Student: The target is a DUF6636 domain-containing protein from Bradyrhizobium, possibly just one domain of it, with this sequence: MVCQFYTDNGQGVLRCDIMNMETRPRRPADCDLDYGHAFEMSAKGNAERICTGDTVMDPSLPVLAYGEVWRRAGFTCRSEQAGLTCFNAMQHGFSLARGKQELF

The binder is a nanobody, starting from this sequence: QVQLQESGGGLVQAGGSLRLSCAASGSNFRVYLWGWYRQAPGKQREFVAISVATVTNYAGSVKGRFTISRDNAKNTVYLQMNSLEPEDTAVYYCNVITGDGEYWGQGTQVTVSA

The predicted pose of the binder on its target:
């Protein structure tokens, strides 16, 4: 999994891609691009699985060992063998593993 | 800052149950992520369970036997451990992530005899 932090219109955004999923979701009817691998949230908004044709090319997070925590601009990510969990200060986020991807 | 106090550890026979508790205290804090970790003698600390918002995740070795839960009003997280095995013997640590950092408890010993 690779993640990028960037700013959009003055708001921090965290985007993470997971390319190794056991089951990919069905693409929604209103998505004309790739769907399933990309997850995104703003610093204060809800997390979403997004419709996008690109992948993270310039990751902002270092490779996290299991048990390690990364923090920036109100975002927190924790790496565990069970998966990567990232959230914002509003406690919205996503939990990503090969077998399961959840939004919260 | 935040202080964590684990309790509920002890000696139990294989097949038995224990319930661990971890109470967070301090001034002006909010817990975003609760975690349980454990460390057996001579081994690295390993992940057991986490609770964040509505999501819980478990290590494969404890899934189906252990349950994490919390009481936000008491700033307390629990670990219900059922069907205990000797391989579950370890010091169990509470971990939290707040707005200003990560905190660890001092640990509570769990010993499972054959």
């Amino acid at each position: 999994m690779v993640c990028q932090f960037y700013t959009d219109n003055g708001q921090g955004v965290l985007r993470c891609d997971i390319m190794n999923m056991e089951t990919r979701p069905r693409r929604p009817a209103d998505c004309d691009l790739d769907y399933g691998h990309a997850f995104e949230m703003s610093a204060k908004g809800n997390a979403e699985r997004i419709c996008t044709g690109d992948t993270v090319m310039d990751p902002s997070l270092p490779v996290l060992a299991y048990g390690e925590v990364w923090r920036r601009a109100g975002f927190t990510c924790r790496s565990e063998q069970a998966g990567l969990t990232c959230f914002n200060a509003m406690q919205h986020g996503f939990s990503l593993a090969r077998g399961k991807q959840e939004l919260f | 800052q935040v202080q964590l106090q684990e309790s509920g550890g002890g000696l139990v026979q294989a097949g038995g149950s224990l319930r661990l508790s971890c109470a967070a205290s301090g001034s002006n804090f909010r817990v975003y992520l609760w975690g349980w970790y454990r460390q057996a003698p001579g081994k690295q600390r390993e992940f057991v369970a986490i609770s964040v918002a509505t999501v819980t995740n478990y290590a494969g070795s404890v899934k189906g036997r252990f349950t994490i839960s919390r009481d936000n009003a008491k700033n307390t997280v629990y670990l219900q451990m059922n069907s205990l095995e000797p391989e579950d013997t370890a010091v169990y640590y509470c971990n939290v992530i707040t707005g200003d950092g990560e905190y660890w408890g001092q640990g509570t010993q769990v010993t499972v005899s054959a």

How does it sit?

Tutor: The structures and binding outcomes here are all computed estimates, and none has been measured. Numbering runs sequentially along each chain, without an antibody scheme.

The nanobody lies against the target's strands. In CDR1, Tyr32 and Leu33 rest on target Phe87. In CDR2, Val52, Ala53 and Val55 gather around target Phe104, and Asn57 hydrogen-bonds to target Ser95. Framework Tyr37 hydrogen-bonds to target Arg78 and Glu80. From CDR3, Asn95 and Glu102 also engage that arginine, while the backbone of Thr98 and Gly99 bonds to target Arg71.

Student: Each mutant is compared with the parent, the best design so far. What does Tyr32→Asp + Leu33→Ser + Asp100→Gly do to the nanobody?

Tutor: It is predicted to bind worse. Asp32 and Ser33 still touch target Phe87, and Asp32 hydrogen-bonds to target Gln91, but small polar groups probably cover an aromatic ring poorly. Gly100 gives up a faint contact with target Arg71. The three effects cannot be separated.

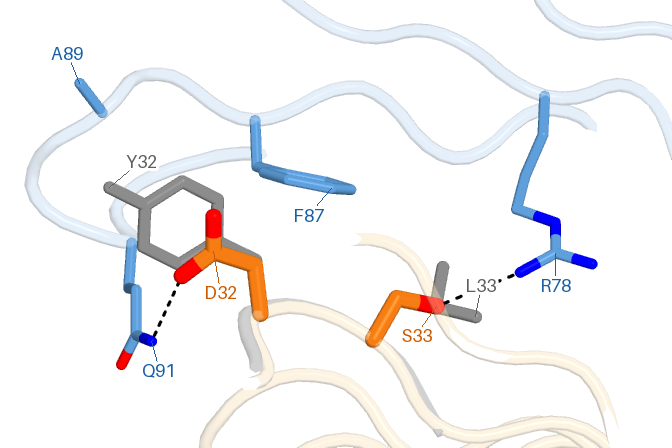
Tyr32→Asp + Leu33→Ser near target Phe87 and Gln91, with old side chains gray, new ones orange and target residues blue. Dashes in these pictures mark polar contacts in a single prediction; the description keeps to bonds found in a majority of the models.

Student: What about Ala53→Pro in CDR2?

Tutor: That is a predicted gain, and it becomes the parent. Proline keeps alanine's contact with target Phe104 and also reaches target Gln91. Nearby, binder Val52 trades target Phe87 for Thr85, Tyr32 picks up target Ala89, and Ile50 meets target Arg78. The ring plausibly adds nonpolar surface while stiffening the loop.

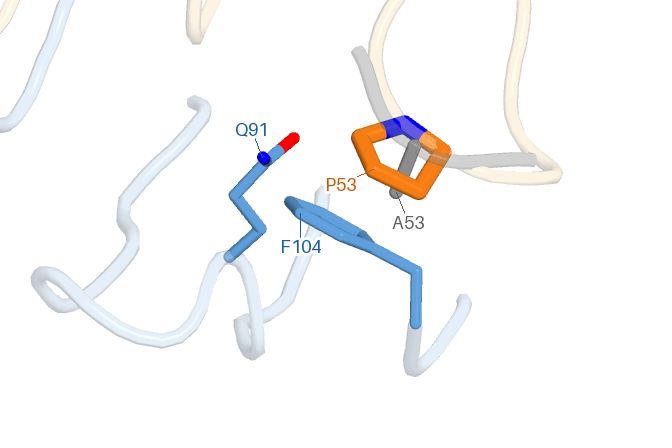
Ala53→Pro beside target Gln91 and Phe104.

Student: And Thr98→Asn + Glu102→Tyr in CDR3?

Tutor: The pair is predicted to weaken binding greatly, and no reliable placement emerges. In the parent, Thr98 bonds through its backbone to target Arg71, and binder Glu102 forms a salt bridge with target Arg78. Tyrosine cannot supply that negative charge, a likely cost, though Asn98 may contribute.

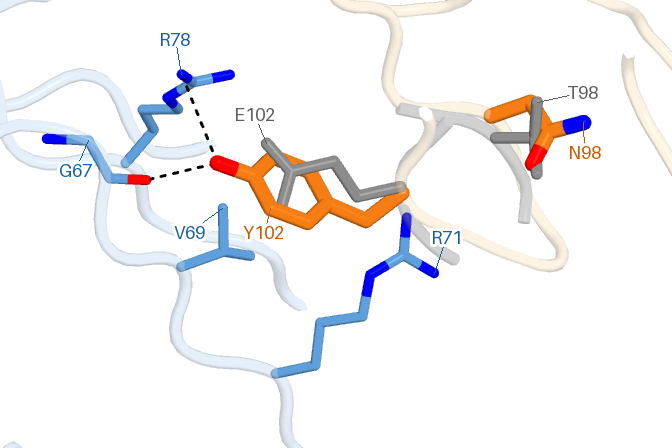
Thr98→Asn + Glu102→Tyr with target Val69, Arg71 and Arg78.

Student: How does Pro53→Gly compare?

Tutor: It is inferior by the score. Glycine loses target Gln91 and only grazes target Phe104, while binder Arg30 and Ile50 lose contacts too. With proline also ahead of alanine, this position seems to benefit from some bulk and rigidity.

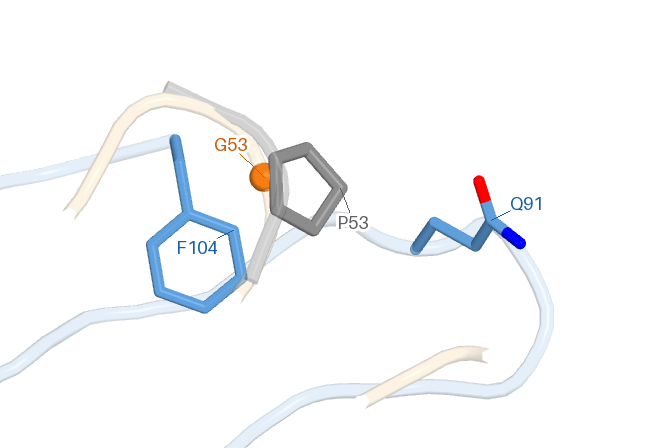
Pro53→Gly next to target Gln91 and Phe104.

Student: What happens with Asn95→Thr in CDR3?

Tutor: It is expected to hurt. Asparagine hydrogen-bonds to target Arg78, whereas threonine hardly reaches it, and binder Ile50 loses that arginine as well. Threonine is polar too, but its shorter reach probably leaves its oxygen out of position.

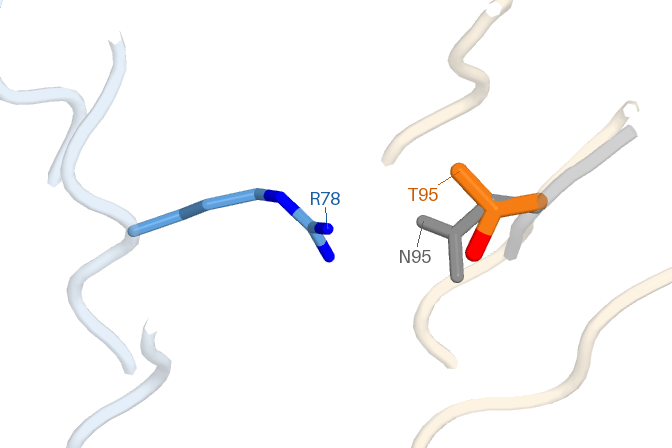
Asn95→Thr facing target Arg78.

Student: And Val52→Ile in CDR2?

Tutor: That is a large predicted loss, with no trustworthy model of the complex. The parent's valine sits against target Thr85 and Phe104. Isoleucine is just one carbon larger, so the space may be tight, although no new contacts are available to confirm a clash.

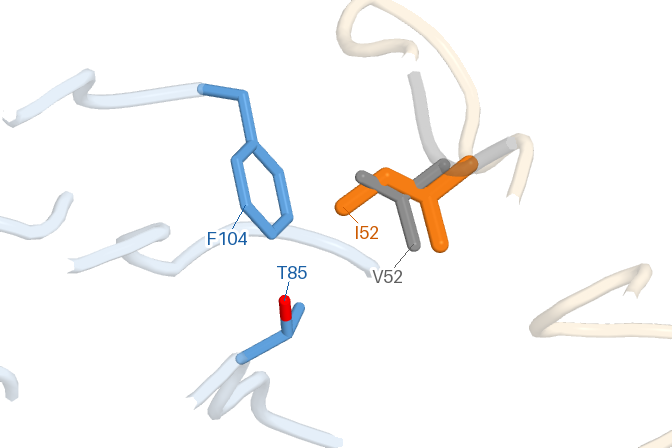
Val52→Ile with target Thr85 and Phe104.

Student: What comes of Tyr32→Arg + Leu33→Asp + Asn95→Gly?

Tutor: This mutant is predicted to bind far worse, and its position on the target is uncertain. It puts charges where Tyr32 and Leu33 cover target Phe87 and removes the amide that bonds to target Arg78. Either change could be costly.

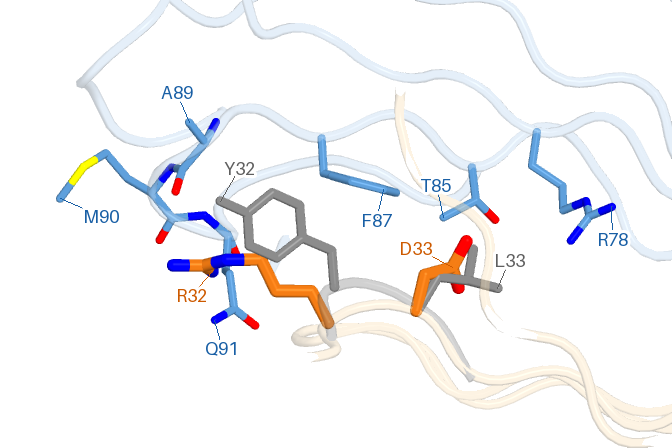
Tyr32→Arg + Leu33→Asp overlaid on the parent's pose, near target Arg78, Phe87 and Gln91.

Student: How about Gly101→Glu in CDR3?

Tutor: It is predicted to weaken binding. Like glycine, glutamate only brushes target Arg71, so no salt bridge appears. Meanwhile, binder Thr98 loses its backbone bond to that arginine, Ile97 loses target Arg78, and Pro53 loses target Gln91. The long, charged side chain may unsettle the loop.

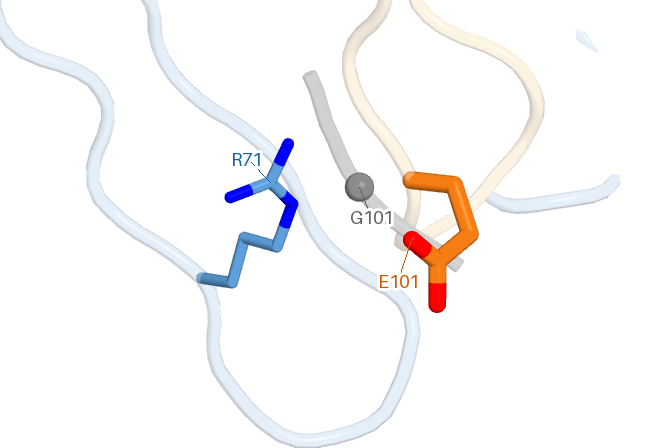
Gly101→Glu near target Arg71.

Student: What is the effect of Tyr32→Glu + Leu33→Phe?

Tutor: The mutant is far inferior by the score. Glu32 keeps target Phe87 and Gln91 but loses Ala89, and Phe33 touches target Arg78 and Phe87 just as leucine does. Binder Ile50 and Ile97 both lose that arginine. These shifts hardly explain so large a drop, though a charge beside the target's ring or crowding by Phe33 might.

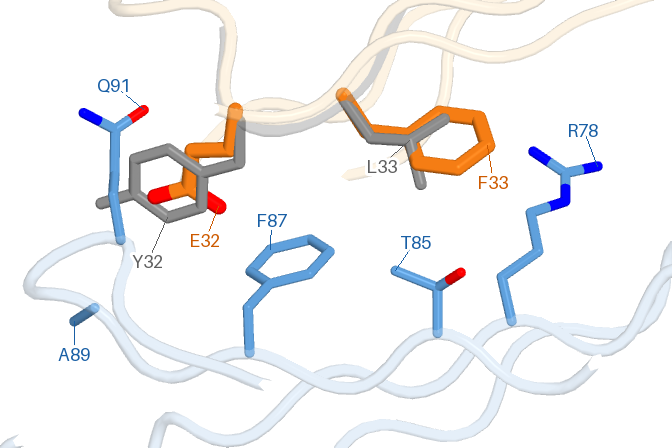
Tyr32→Glu + Leu33→Phe with target Arg78, Phe87, Ala89 and Gln91.

Student: And Arg30→Met + Pro53→Asp + Tyr58→Phe?

Tutor: Together they give a predicted loss. Arg30 and Pro53 both lean on target Gln91 in the parent, but Met30 scarcely touches it and Asp53 keeps only target Phe104. Binder Tyr32 also loses target Ala89, while position 58 stays marginal near target Ala82. Loosening around the glutamine is a plausible cause.

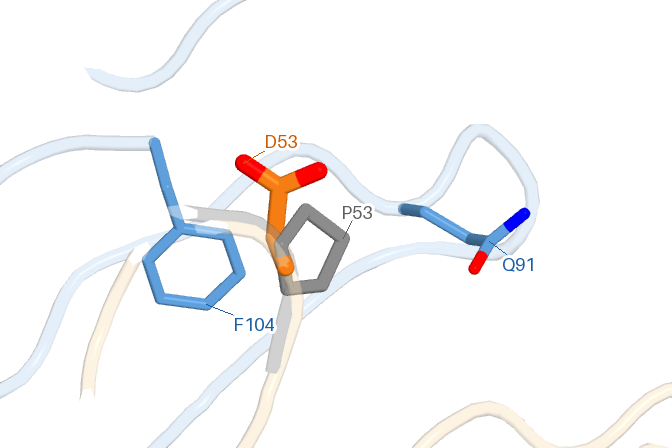
Pro53→Asp beside target Gln91 and Phe104.

Student: What does Thr54→Asp + Asn95→Glu + Gly99→Ala do?

Tutor: It is expected to hurt badly. Glu95 does form a salt bridge with target Arg78, and Ala99 keeps the backbone bond to target Arg71, joined by binder Gly101. But Asp54 drifts from target Leu103 and Phe104, and binder Tyr32, Ile50 and Ile97 each lose a contact. A new salt bridge does not guarantee a better overall fit.

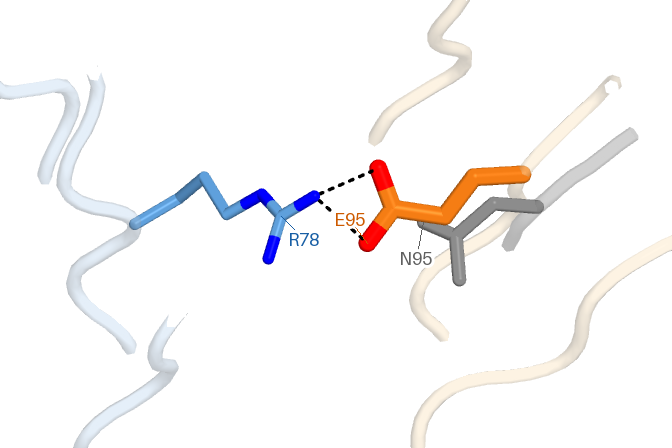
Asn95→Glu facing target Arg78.

Student: How does Asn57→Arg + Ile97→Leu + Gly99→Leu fare?

Tutor: It is predicted to strengthen binding, so all three substitutions join Pro53 in the parent. Arg57 leaves target Ala82 but keeps the hydrogen bond to target Ser95. It adds bonds to the target backbone at Ser95 and Lys100, plus a salt bridge with target Glu102. A long side chain with a positive, hydrogen-donating tip suits those partners.

Leu97 holds target Val69, Arg78 and Phe87 but loses Thr76. Leu99 retains the backbone bond to target Arg71 and adds contact with Ala89, while binder Val31 gains a backbone bond to target Gln91. Arg57 changes the contacts most, but its share is not isolated.

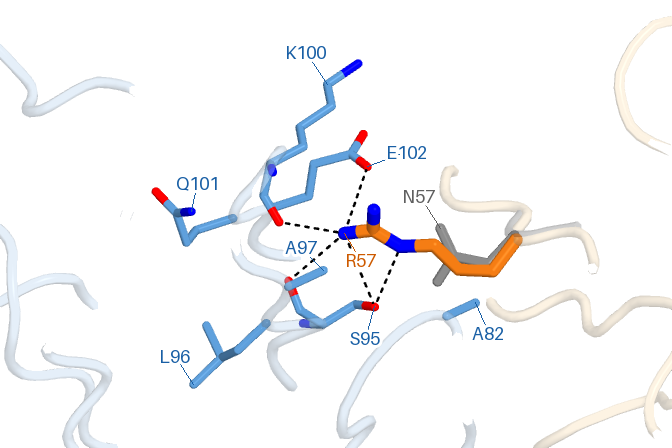
Asn57→Arg among target Ser95, Lys100 and Glu102.

Student: What about Tyr32→Pro + Pro53→Ser?

Tutor: It is about level by the score, so the parent stays. Pro32 keeps target Phe87 and Gln91 but gives up tyrosine's contact and hydrogen bond with target Ala89. Ser53 touches target Phe104, as proline does. The backbone bond to target Gln91 passes from binder Val31 to Arg30, Leu97 and Leu99 gain contacts, and Leu33 loses one. These changes may simply cancel.

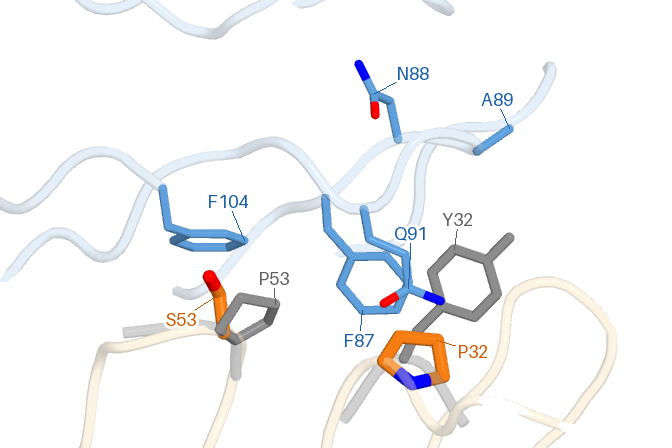
Tyr32→Pro + Pro53→Ser with target Phe87, Ala89, Gln91 and Phe104.

Student: And Val55→Ala + Arg57→Leu in CDR2?

Tutor: The predicted loss is large. Leucine cannot make arginine's hydrogen bonds or its salt bridge with target Glu102, and it settles against target Ala82 and Gly83 instead. The smaller Ala55 no longer reaches target Phe104. Both the polar network and the cover over that ring probably matter.

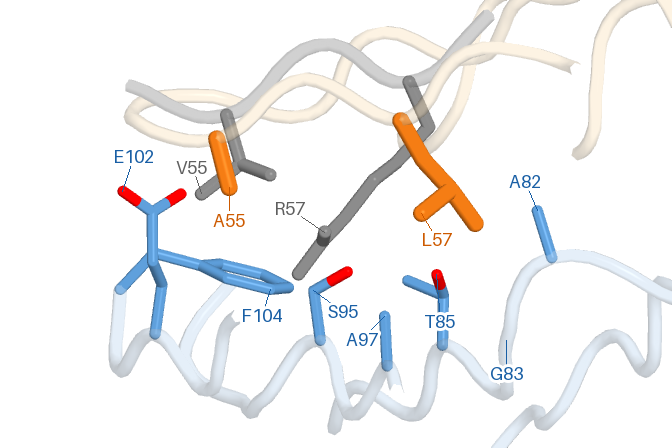
Val55→Ala + Arg57→Leu with target Ala82, Ser95, Glu102 and Phe104.

Student: What happens with Leu33→Arg + Ile50→Trp?

Tutor: It is predicted to bind much worse, without a dependable docked arrangement. The parent's Leu33 nestles among target Arg78, Thr85 and Phe87, so arginine there would bring like charges together. Ile50 only skims target Thr85, yet tryptophan may be too large for the gap. Both explanations are inferences.

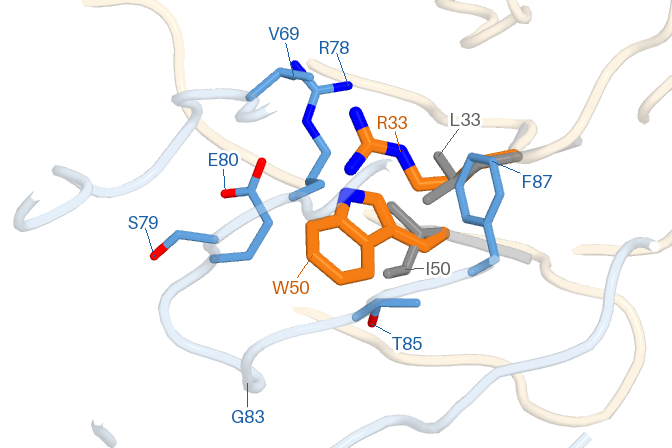
Leu33→Arg + Ile50→Trp overlaid on the parent's pose, near target Arg78, Thr85 and Phe87.

Student: How does Val31→Ile + Pro53→Ser + Thr54→Gly compare?

Tutor: It is inferior by the score. Ile31 lacks valine's backbone bond to target Gln91, Gly54 loses light contacts with target residues 102 to 104, and binder Val52 slips off target Thr85. Ser53 still meets target Phe104. Serine also appears in the mutant that comes out level, so it cannot be blamed alone.

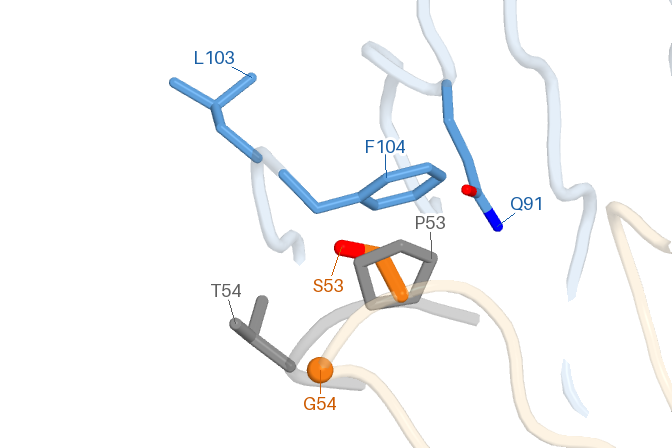
Pro53→Ser + Thr54→Gly near target Gln91, Leu103 and Phe104.

Student: And Tyr32→Pro + Gly101→Thr?

Tutor: This pair is predicted to bind better and is kept. Pro32 again holds target Phe87 and Gln91 while losing Ala89, and binder Arg30 takes over Val31's backbone bond to that glutamine. Thr101 forms a backbone bond to target Arg71, which glycine only grazes. Binder Leu97 and Leu99 pick up target Thr76 and Phe75 respectively, though Leu33 loses target Arg78.

Compared with the earlier Pro32 mutant, this one both adds Thr101 and retains Pro53, so threonine cannot take sole credit.

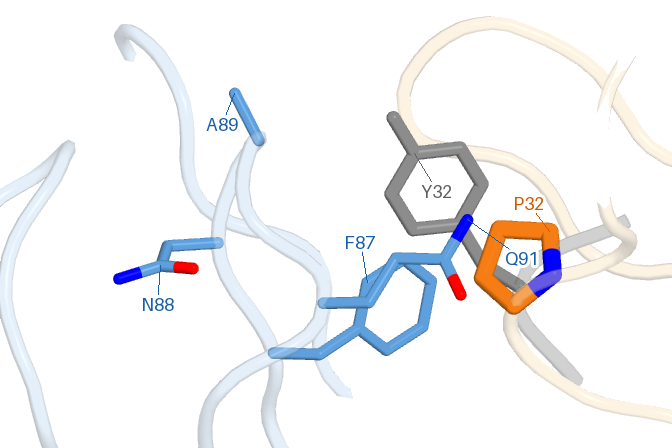
Tyr32→Pro beside target Phe87, Ala89 and Gln91.

Student: Which design comes out best overall?

Tutor: That last mutant, which is predicted to bind far better than the start and has a confidently modelled interface. It carries Tyr32→Pro + Ala53→Pro + Asn57→Arg + Ile97→Leu + Gly99→Leu + Gly101→Thr, giving this sequence: QVQLQESGGGLVQAGGSLRLSCAASGSNFRVPLWGWYRQAPGKQREFVAISVPTVTRYAGSVKGRFTISRDNAKNTVYLQMNSLEPEDTAVYYCNVLTLDTEYWGQGTQVTVSA

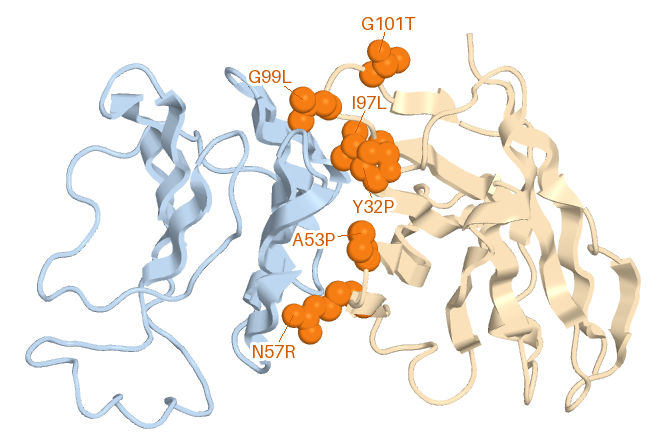
The whole final complex, with the target pale blue, the binder pale orange and side chains that differ from the start as orange spheres.

Student: So what does this target want from a binder?

Tutor: The predictions favor fitted nonpolar side chains over its aromatic rings. Binder Pro32, Leu33, Leu97 and Leu99 cover target Phe87, while Val52, Pro53 and Val55 cover target Phe104.

Around those patches, they favor well-placed polar partners. Target Arg78 takes hydrogen bonds from binder Tyr37 and Asn95 and a salt bridge from binder Glu102. Target Ser95, Lys100 and Glu102 suit arginine at binder position 57. Target Arg71 is held by the CDR3 backbone at 98, 99 and 101, and target Gln91 by binder Arg30.

Single substitutions argue against isoleucine at binder position 52, glycine at 53, threonine at 95 and glutamate at 101. Combined substitutions suggest, less firmly, avoiding charges at 32 and 33, bulky aromatics at 33 and 50, and the removal of the binder's Arg57 or Glu102.